A helical minibinder against Acinetobacter RecX

The starting design is a 93-residue minibinder that lays two helices against the regulatory protein RecX from Acinetobacter. Every structure and outcome here is computed, and none is confirmed by experiment.

Target sequence: MYNTINNEHDARNQKLNEELYLKYSLQEIDSDILVKKYQYASKSMKKIIHTIFKERGFNRSEIDHILKLLK

Starting design: EEEEEEEEEEDEEEKIEEELELILFKIRSAIAQIKNIEEQMKEIEEEMKDPDVSEQTKKFAQKFYDHLKGILERKQKRLKKLEKELEELLARQ

Predicted structure:
Amino acid sequence: MYNTINNEHDARNQKLNEELYLKYSLQEIDSDILVKKYQYASKSMKKIIHTIFKERGFNRSEIDHILKLLK
Amino acid sequence: EEEEEEEEEEDEEEKIEEELELILFKIRSAIAQIKNIEEQMKEIEEEMKDPDVSEQTKKFAQKFYDHLKGILERKQKRLKKLEKELEELLARQ
Repeated sequence: MYNTINNEHDARNQKLNEELYLKYSLQEIDSDILVKKYQYASKSMKKIIHTIFKERGFNRSEIDHILKLLK
Repeated sequence: EEEEEEEEEEDEEEKIEEELELILFKIRSAIAQIKNIEEQMKEIEEEMKDPDVSEQTKKFAQKFYDHLKGILERKQKRLKKLEKELEELLARQ
């Protein structure tokens, strides 16, 4: 088991896989969960949640409106 | 012991509109999640065909692809559920 020890000197592919995994782990989180977390989130977590919704194609106004509805 | 139901009728209509906005937001978000996962899976498929990519990297990519496939199936089921919730909300109007 594991792959953290299995470092290849092909750093390009290892870095790409880690970045893609992180990016799509964040996309895994459903919107209703993100909205609930936002209400109790720190400033840094709120910025992350905004980034996630922007990556899903929402503009700032749409994001702010939805987060305000559920206060 | 009477209740003032007429004042609550405007509040209920406003709540239905908010529910509609929220469900449409959730549906749009779910569609975007599915699209992003499908694009990632397509990129991984191309990586696994690339002769310049090592066999160990391809084995890792295969495991990640299988993980994304499971996530994709869950998101597709969620989208169907959200679409049914939208139908139910619209039927209440």

The binder's first helix runs from target H65, L69 and L70, past R56 and the loop bearing F58, toward Y24. Its second helix follows the target helix from N13 to E28 and reaches the acidic target residues D30 and D32. Each round alters the parent sequence, meaning the best design so far.

Round 1 swaps E to Y at position 18, R to I at position 28 and V to A at position 53. The predicted consequence is greatly weakened binding. In the parent, binder R28 pairs with target E62, lies against F58 and hydrogen-bonds to the G57 backbone. Isoleucine cannot make those polar links, but the variant has no reliable placement, and no single swap can be blamed.

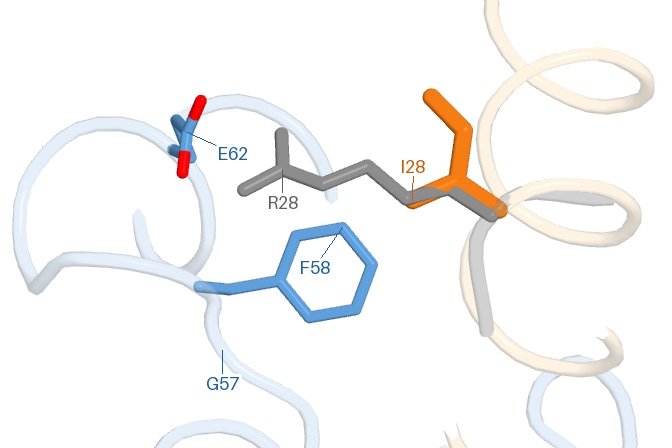
R to I at position 28, laid onto the parent's pose near target G57, F58 and E62, with the old side chain gray, the new one orange and target residues blue. Each close-up shows one of several predicted models, with close polar atoms joined by dashes; only those that persist from model to model count as bonds in the text.

Round 2 swaps N to M at position 36, Q to S at position 56 and R to Y at position 78. Owing to these, the modelled complex weakens. Binder M36 settles against target Q27 and R56, while binder position 56 stays off the interface. Binder Y78 still touches target D30 but loses the salt bridges to D30 and D32, a plausible source of the decline.

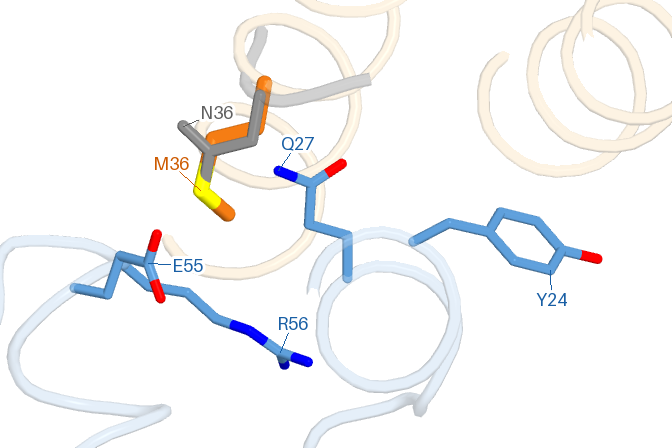
N to M at position 36, with target Y24, Q27, E55 and R56.

In round 3, R to K at position 28 is predicted to make the binder stick less tightly. Lysine keeps the contact with target F58 and the bond to the G57 backbone, but not the salt bridge to E62. Arginine's longer reach and branched tip probably let it serve these partners together.

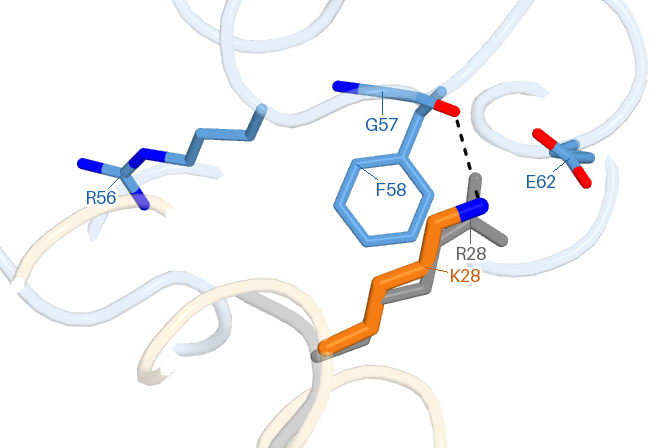
R to K at position 28, with target R56, G57, F58 and E62.

In round 4, the binder with R to Q at position 78 falls far below the parent in predicted binding. Glutamine hydrogen-bonds to target D30, but the salt bridges to D30 and D32 are gone. A neutral polar group seems a poor substitute for a positive charge at this acidic patch.

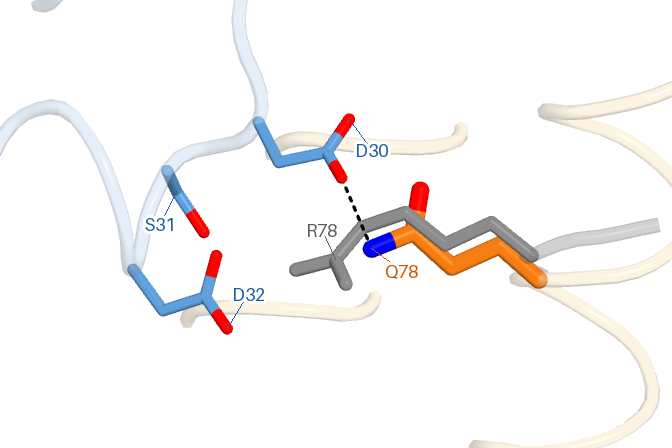
R to Q at position 78, with target D30, S31 and D32.

Round 5 swaps S to N at position 29, A to Q at position 32 and E to H at position 47. The computed consequence is much weaker binding. In the parent, the small binder residues S29 and A32 sit against target R56. Larger ones may crowd it, though the variant's position is too uncertain to tell.

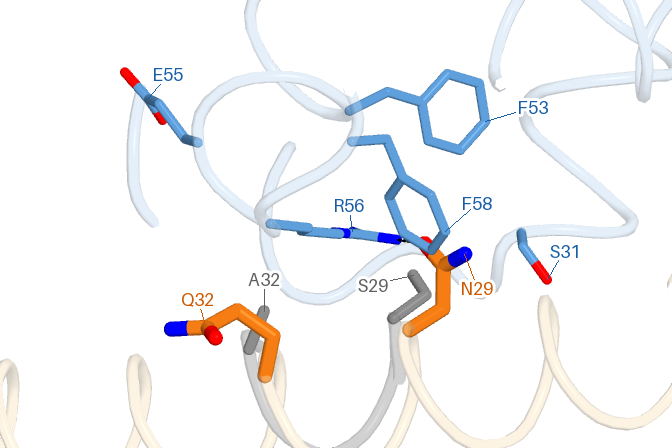
S to N at position 29 and A to Q at position 32, with target S31, F53, E55, R56 and F58.

In round 6, owing to E to R at position 18, the predicted complex strengthens. Both side chains rest on target L69 from the first helix, so the contacts do not explain the gain. Reversing a charge in a very acidic stretch of the binder may help. R18 is carried forward in the new parent sequence.

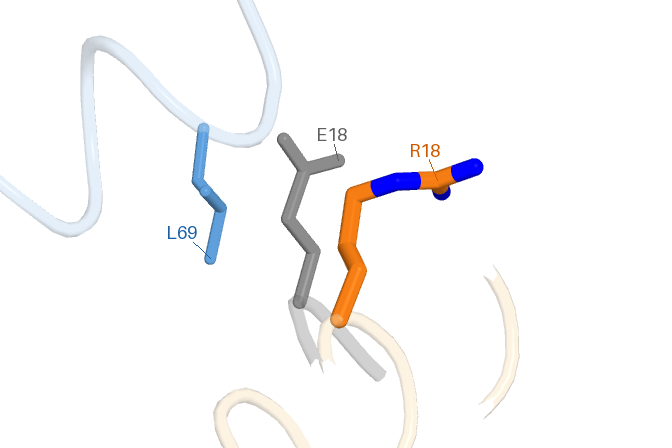
E to R at position 18, with target L69.

In round 7, E to A at position 6 is expected to leave the binder sticking about as before. Neither side chain at this loop position holds a lasting contact with the target. The parent keeps E6.

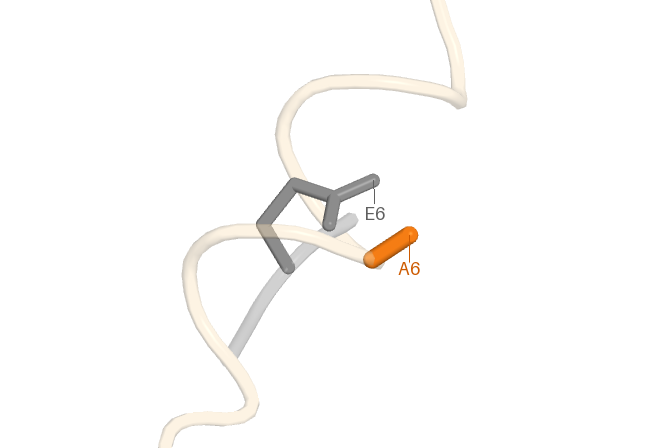
E to A at position 6, with no target residue close enough to be drawn.

In round 8, the binder with H to A at position 67 is predicted to underperform the parent. Histidine on the second helix leans on target Y21, whereas alanine only grazes Y24, presumably being too short to fill the space. Binder Q33 also loses its hydrogen bond to target D30, and binder N36 its contact with target Q27.

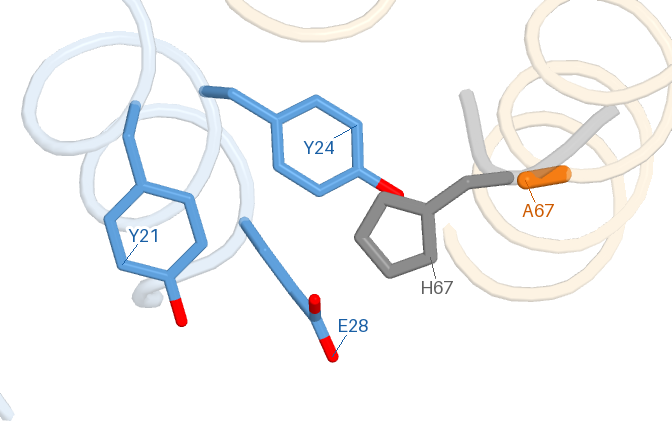
H to A at position 67, with target Y21, Y24 and E28.

Round 9 swaps F to G at position 25. The consequence is sharply reduced predicted binding, with no dependable bound arrangement. The parent's ring nestles among target S31, F53, F58 and I66. Glycine would leave this largely hydrophobic pocket empty and may also loosen the binder's helix.

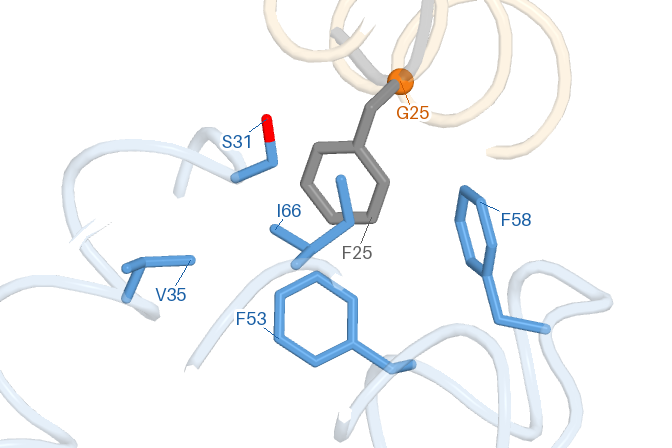
F to G at position 25, laid onto the parent's pose near target S31, V35, F53, F58 and I66.

In round 10, owing to S to E at position 29, the modelled complex weakens greatly. Serine hydrogen-bonds to target R56 and touches F58, while the glutamate variant cannot be placed with confidence. Although glutamate could in principle pair with target R56, it may be too large here, or be repelled by nearby target D30.

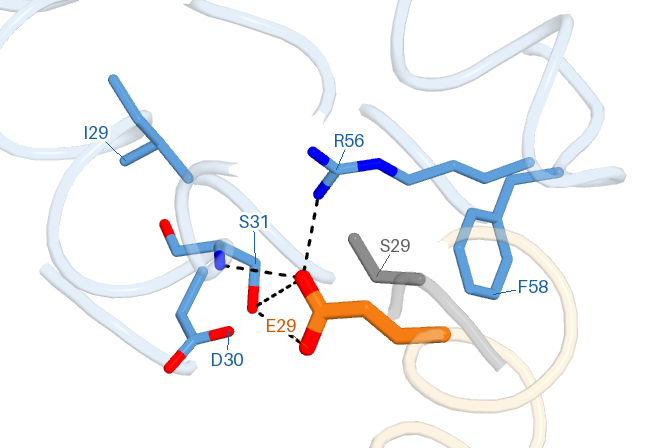
S to E at position 29, with target D30, S31, R56 and F58.

Round 11 swaps A to V at position 32, I to V at position 37 and F to Y at position 64. Put simply, the binder is predicted to stick far less tightly. Binder V32 still meets target R56, but binder position 37 lets go of target Q27, and binder position 64 of target L20 and Y21. The whole binder shifts, so the cause is hard to localize.

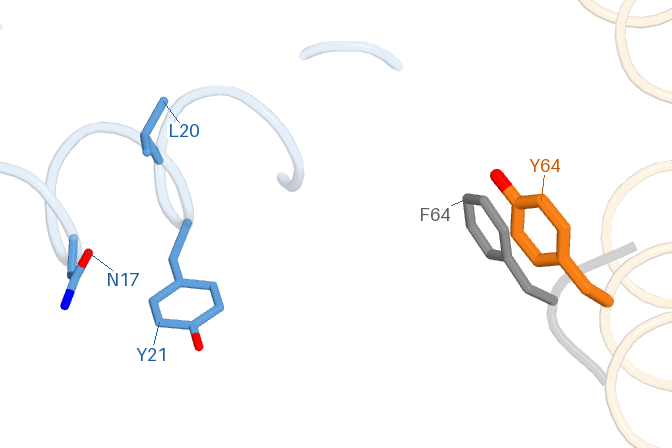
F to Y at position 64, with target N17, L20 and Y21.

In round 12, the binder with F to Y at position 25, A to I at position 32 and H to G at position 67 trails the parent widely in predicted binding. The original residues touch the target's F53 pocket, R56 and Y21, respectively. Added bulk on the first helix and lost packing on the second could both matter, but no trustworthy structure emerges to distinguish them.

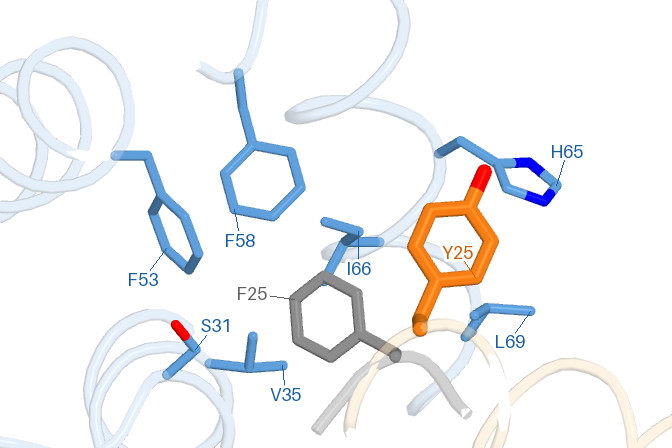
F to Y at position 25, with target residues including S31, F53, F58 and I66.

Round 13 swaps Q to L at position 40, E to Y at position 47 and F to L at position 64. The predicted consequence is strengthened binding. Binder L40 lies against target K23 and Y24, where glutamine met L20 and Y24. Binder Y47 covers target L16 and L20 and hydrogen-bonds to N17, a surface glutamate only brushed. Binder L64 keeps target L20 and trades Y21 for Y24.

Nearby, binder E43 gains a salt bridge to target K23, and binder I44 reaches target L20. Better hydrophobic coverage of this target helix is a likely explanation, though the credit belongs to the set. All three swaps join R18 in the parent sequence.

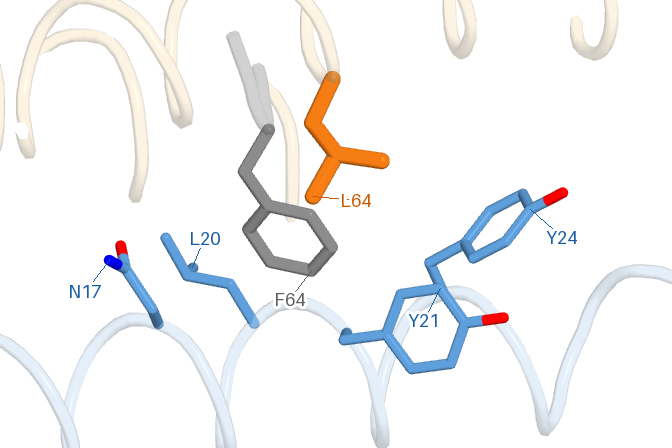
F to L at position 64, with target N17, L20, Y21 and Y24.

Round 14 swaps N to Q at position 36, Y to N at position 47 and R to K at position 78. Owing to these, the computed complex weakens greatly. Binder Q36 keeps a hydrogen bond to target Q27 but loses the one to the E55 backbone, and binder N47 retains only target L16. Binder K78, despite its charge, scarcely reaches target D30 and forms no salt bridge.

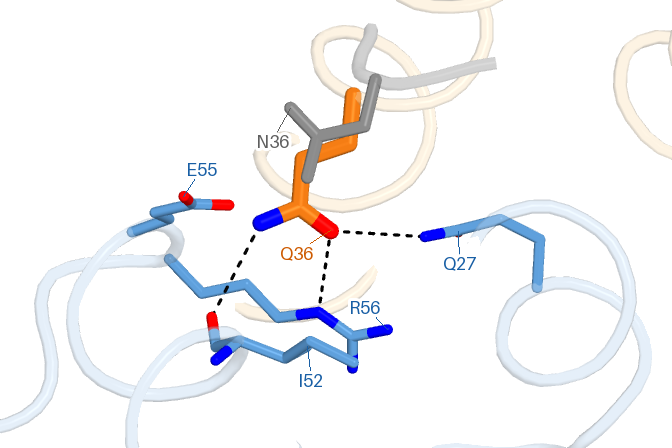
N to Q at position 36, with target Q27, I52, E55 and R56.

Round 15 swaps N to Q at position 36, Y to E at position 47 and E to Q at position 83. The binder is expected to stick much less tightly. Binder Q36 now keeps the target E55 bond and loses the Q27 bond, while binder position 83 remains off the interface. Binder E47 gives up tyrosine's hold on target L16, N17 and L20, which may account for much of the loss.

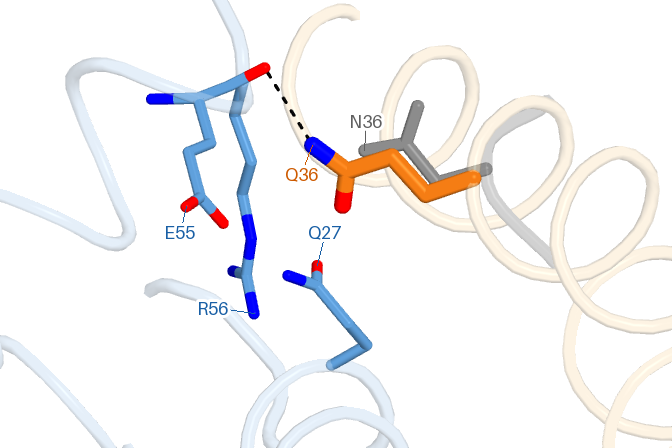
N to Q at position 36, with target Q27, E55 and R56.

In round 16, the binder with I to T at position 23, N to Q at position 36 and T to S at position 57 falls far short of the parent in predicted binding. Binder position 23 stays clear of the target, Q36 preserves asparagine's contacts, and S57 slackens the touch on target N13. Elsewhere, binder Q33 loses its hydrogen bond to target R56, and binder Y47 leaves target L20. These modest changes do not fully explain so large a drop.

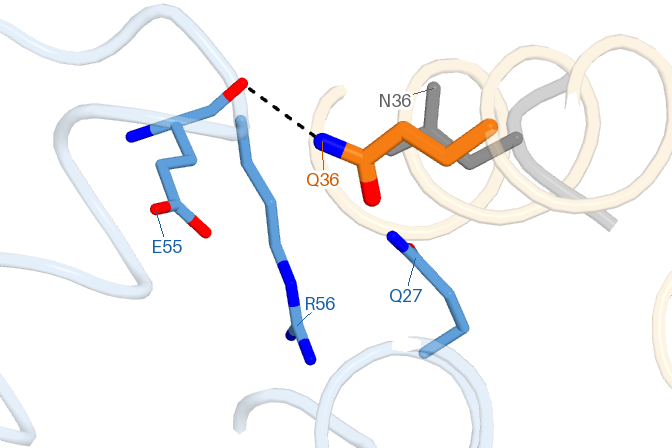
N to Q at position 36, beside target Q27, E55 and R56.

Round 17 swaps F to Y at position 25, Y to H at position 47 and L to N at position 64. The predicted consequence is weakened binding. Binder Y25 keeps target F58 and I66 but exchanges S31 and F53 for H65 and L69, perhaps because its hydroxyl suits the pocket poorly. Binder H47 holds only target L16, and the polar binder N64 loses target Y24 and merely skims L20.

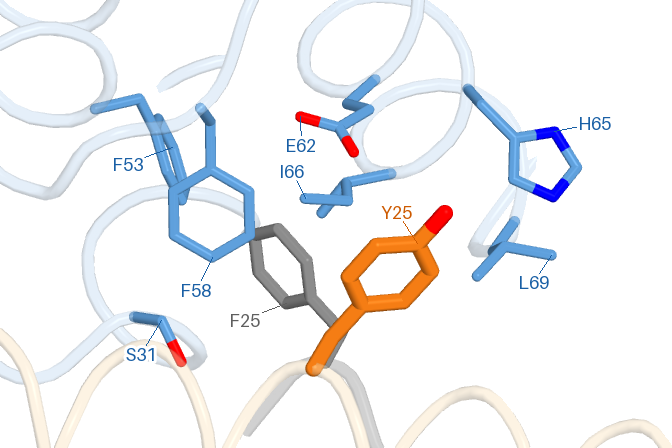
F to Y at position 25, with target residues including F53, F58, H65, I66 and L69.

The best design is the one from round 13, carrying R18, L40, Y47 and L64. It is predicted to bind far better than the start, with a confidently modelled interface.

Final design: EEEEEEEEEEDEEEKIERELELILFKIRSAIAQIKNIEELMKEIEEYMKDPDVSEQTKKFAQKLYDHLKGILERKQKRLKKLEKELEELLARQ

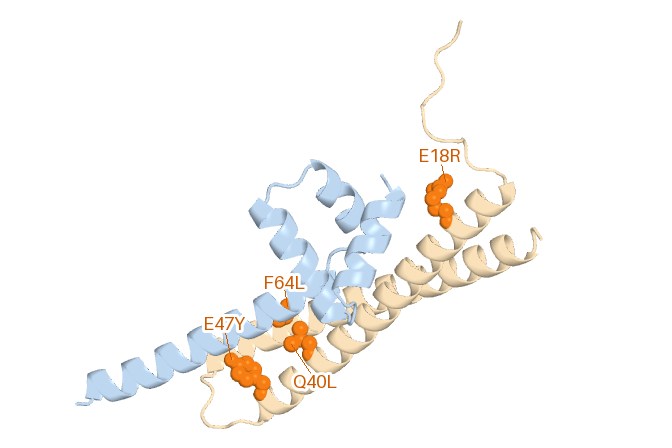
The whole final complex, with the target pale blue, the binder pale orange and the side chains that differ from the start as orange spheres.

The predictions favor a binder that combines hydrophobic packing with long positive side chains. Single swaps support phenylalanine at position 25 for the pocket of target F53, F58 and I66, arginine at 28 for target E62, and arginine at 78 for target D30 and D32. They also favor a small serine at 29 beside target R56, histidine over alanine at 67, and arginine over glutamate at 18.

On the less direct evidence of grouped swaps, the predictions favor binder L40, Y47 and L64 over the target helix from L16 to Y24, with alanine kept at 32 and asparagine at 36. They disfavor emptying the pocket at binder position 25, replacing the arginines at 28 and 78 even with lysine, enlarging 29 or 32, and putting small polar or acidic side chains over target L16 and L20.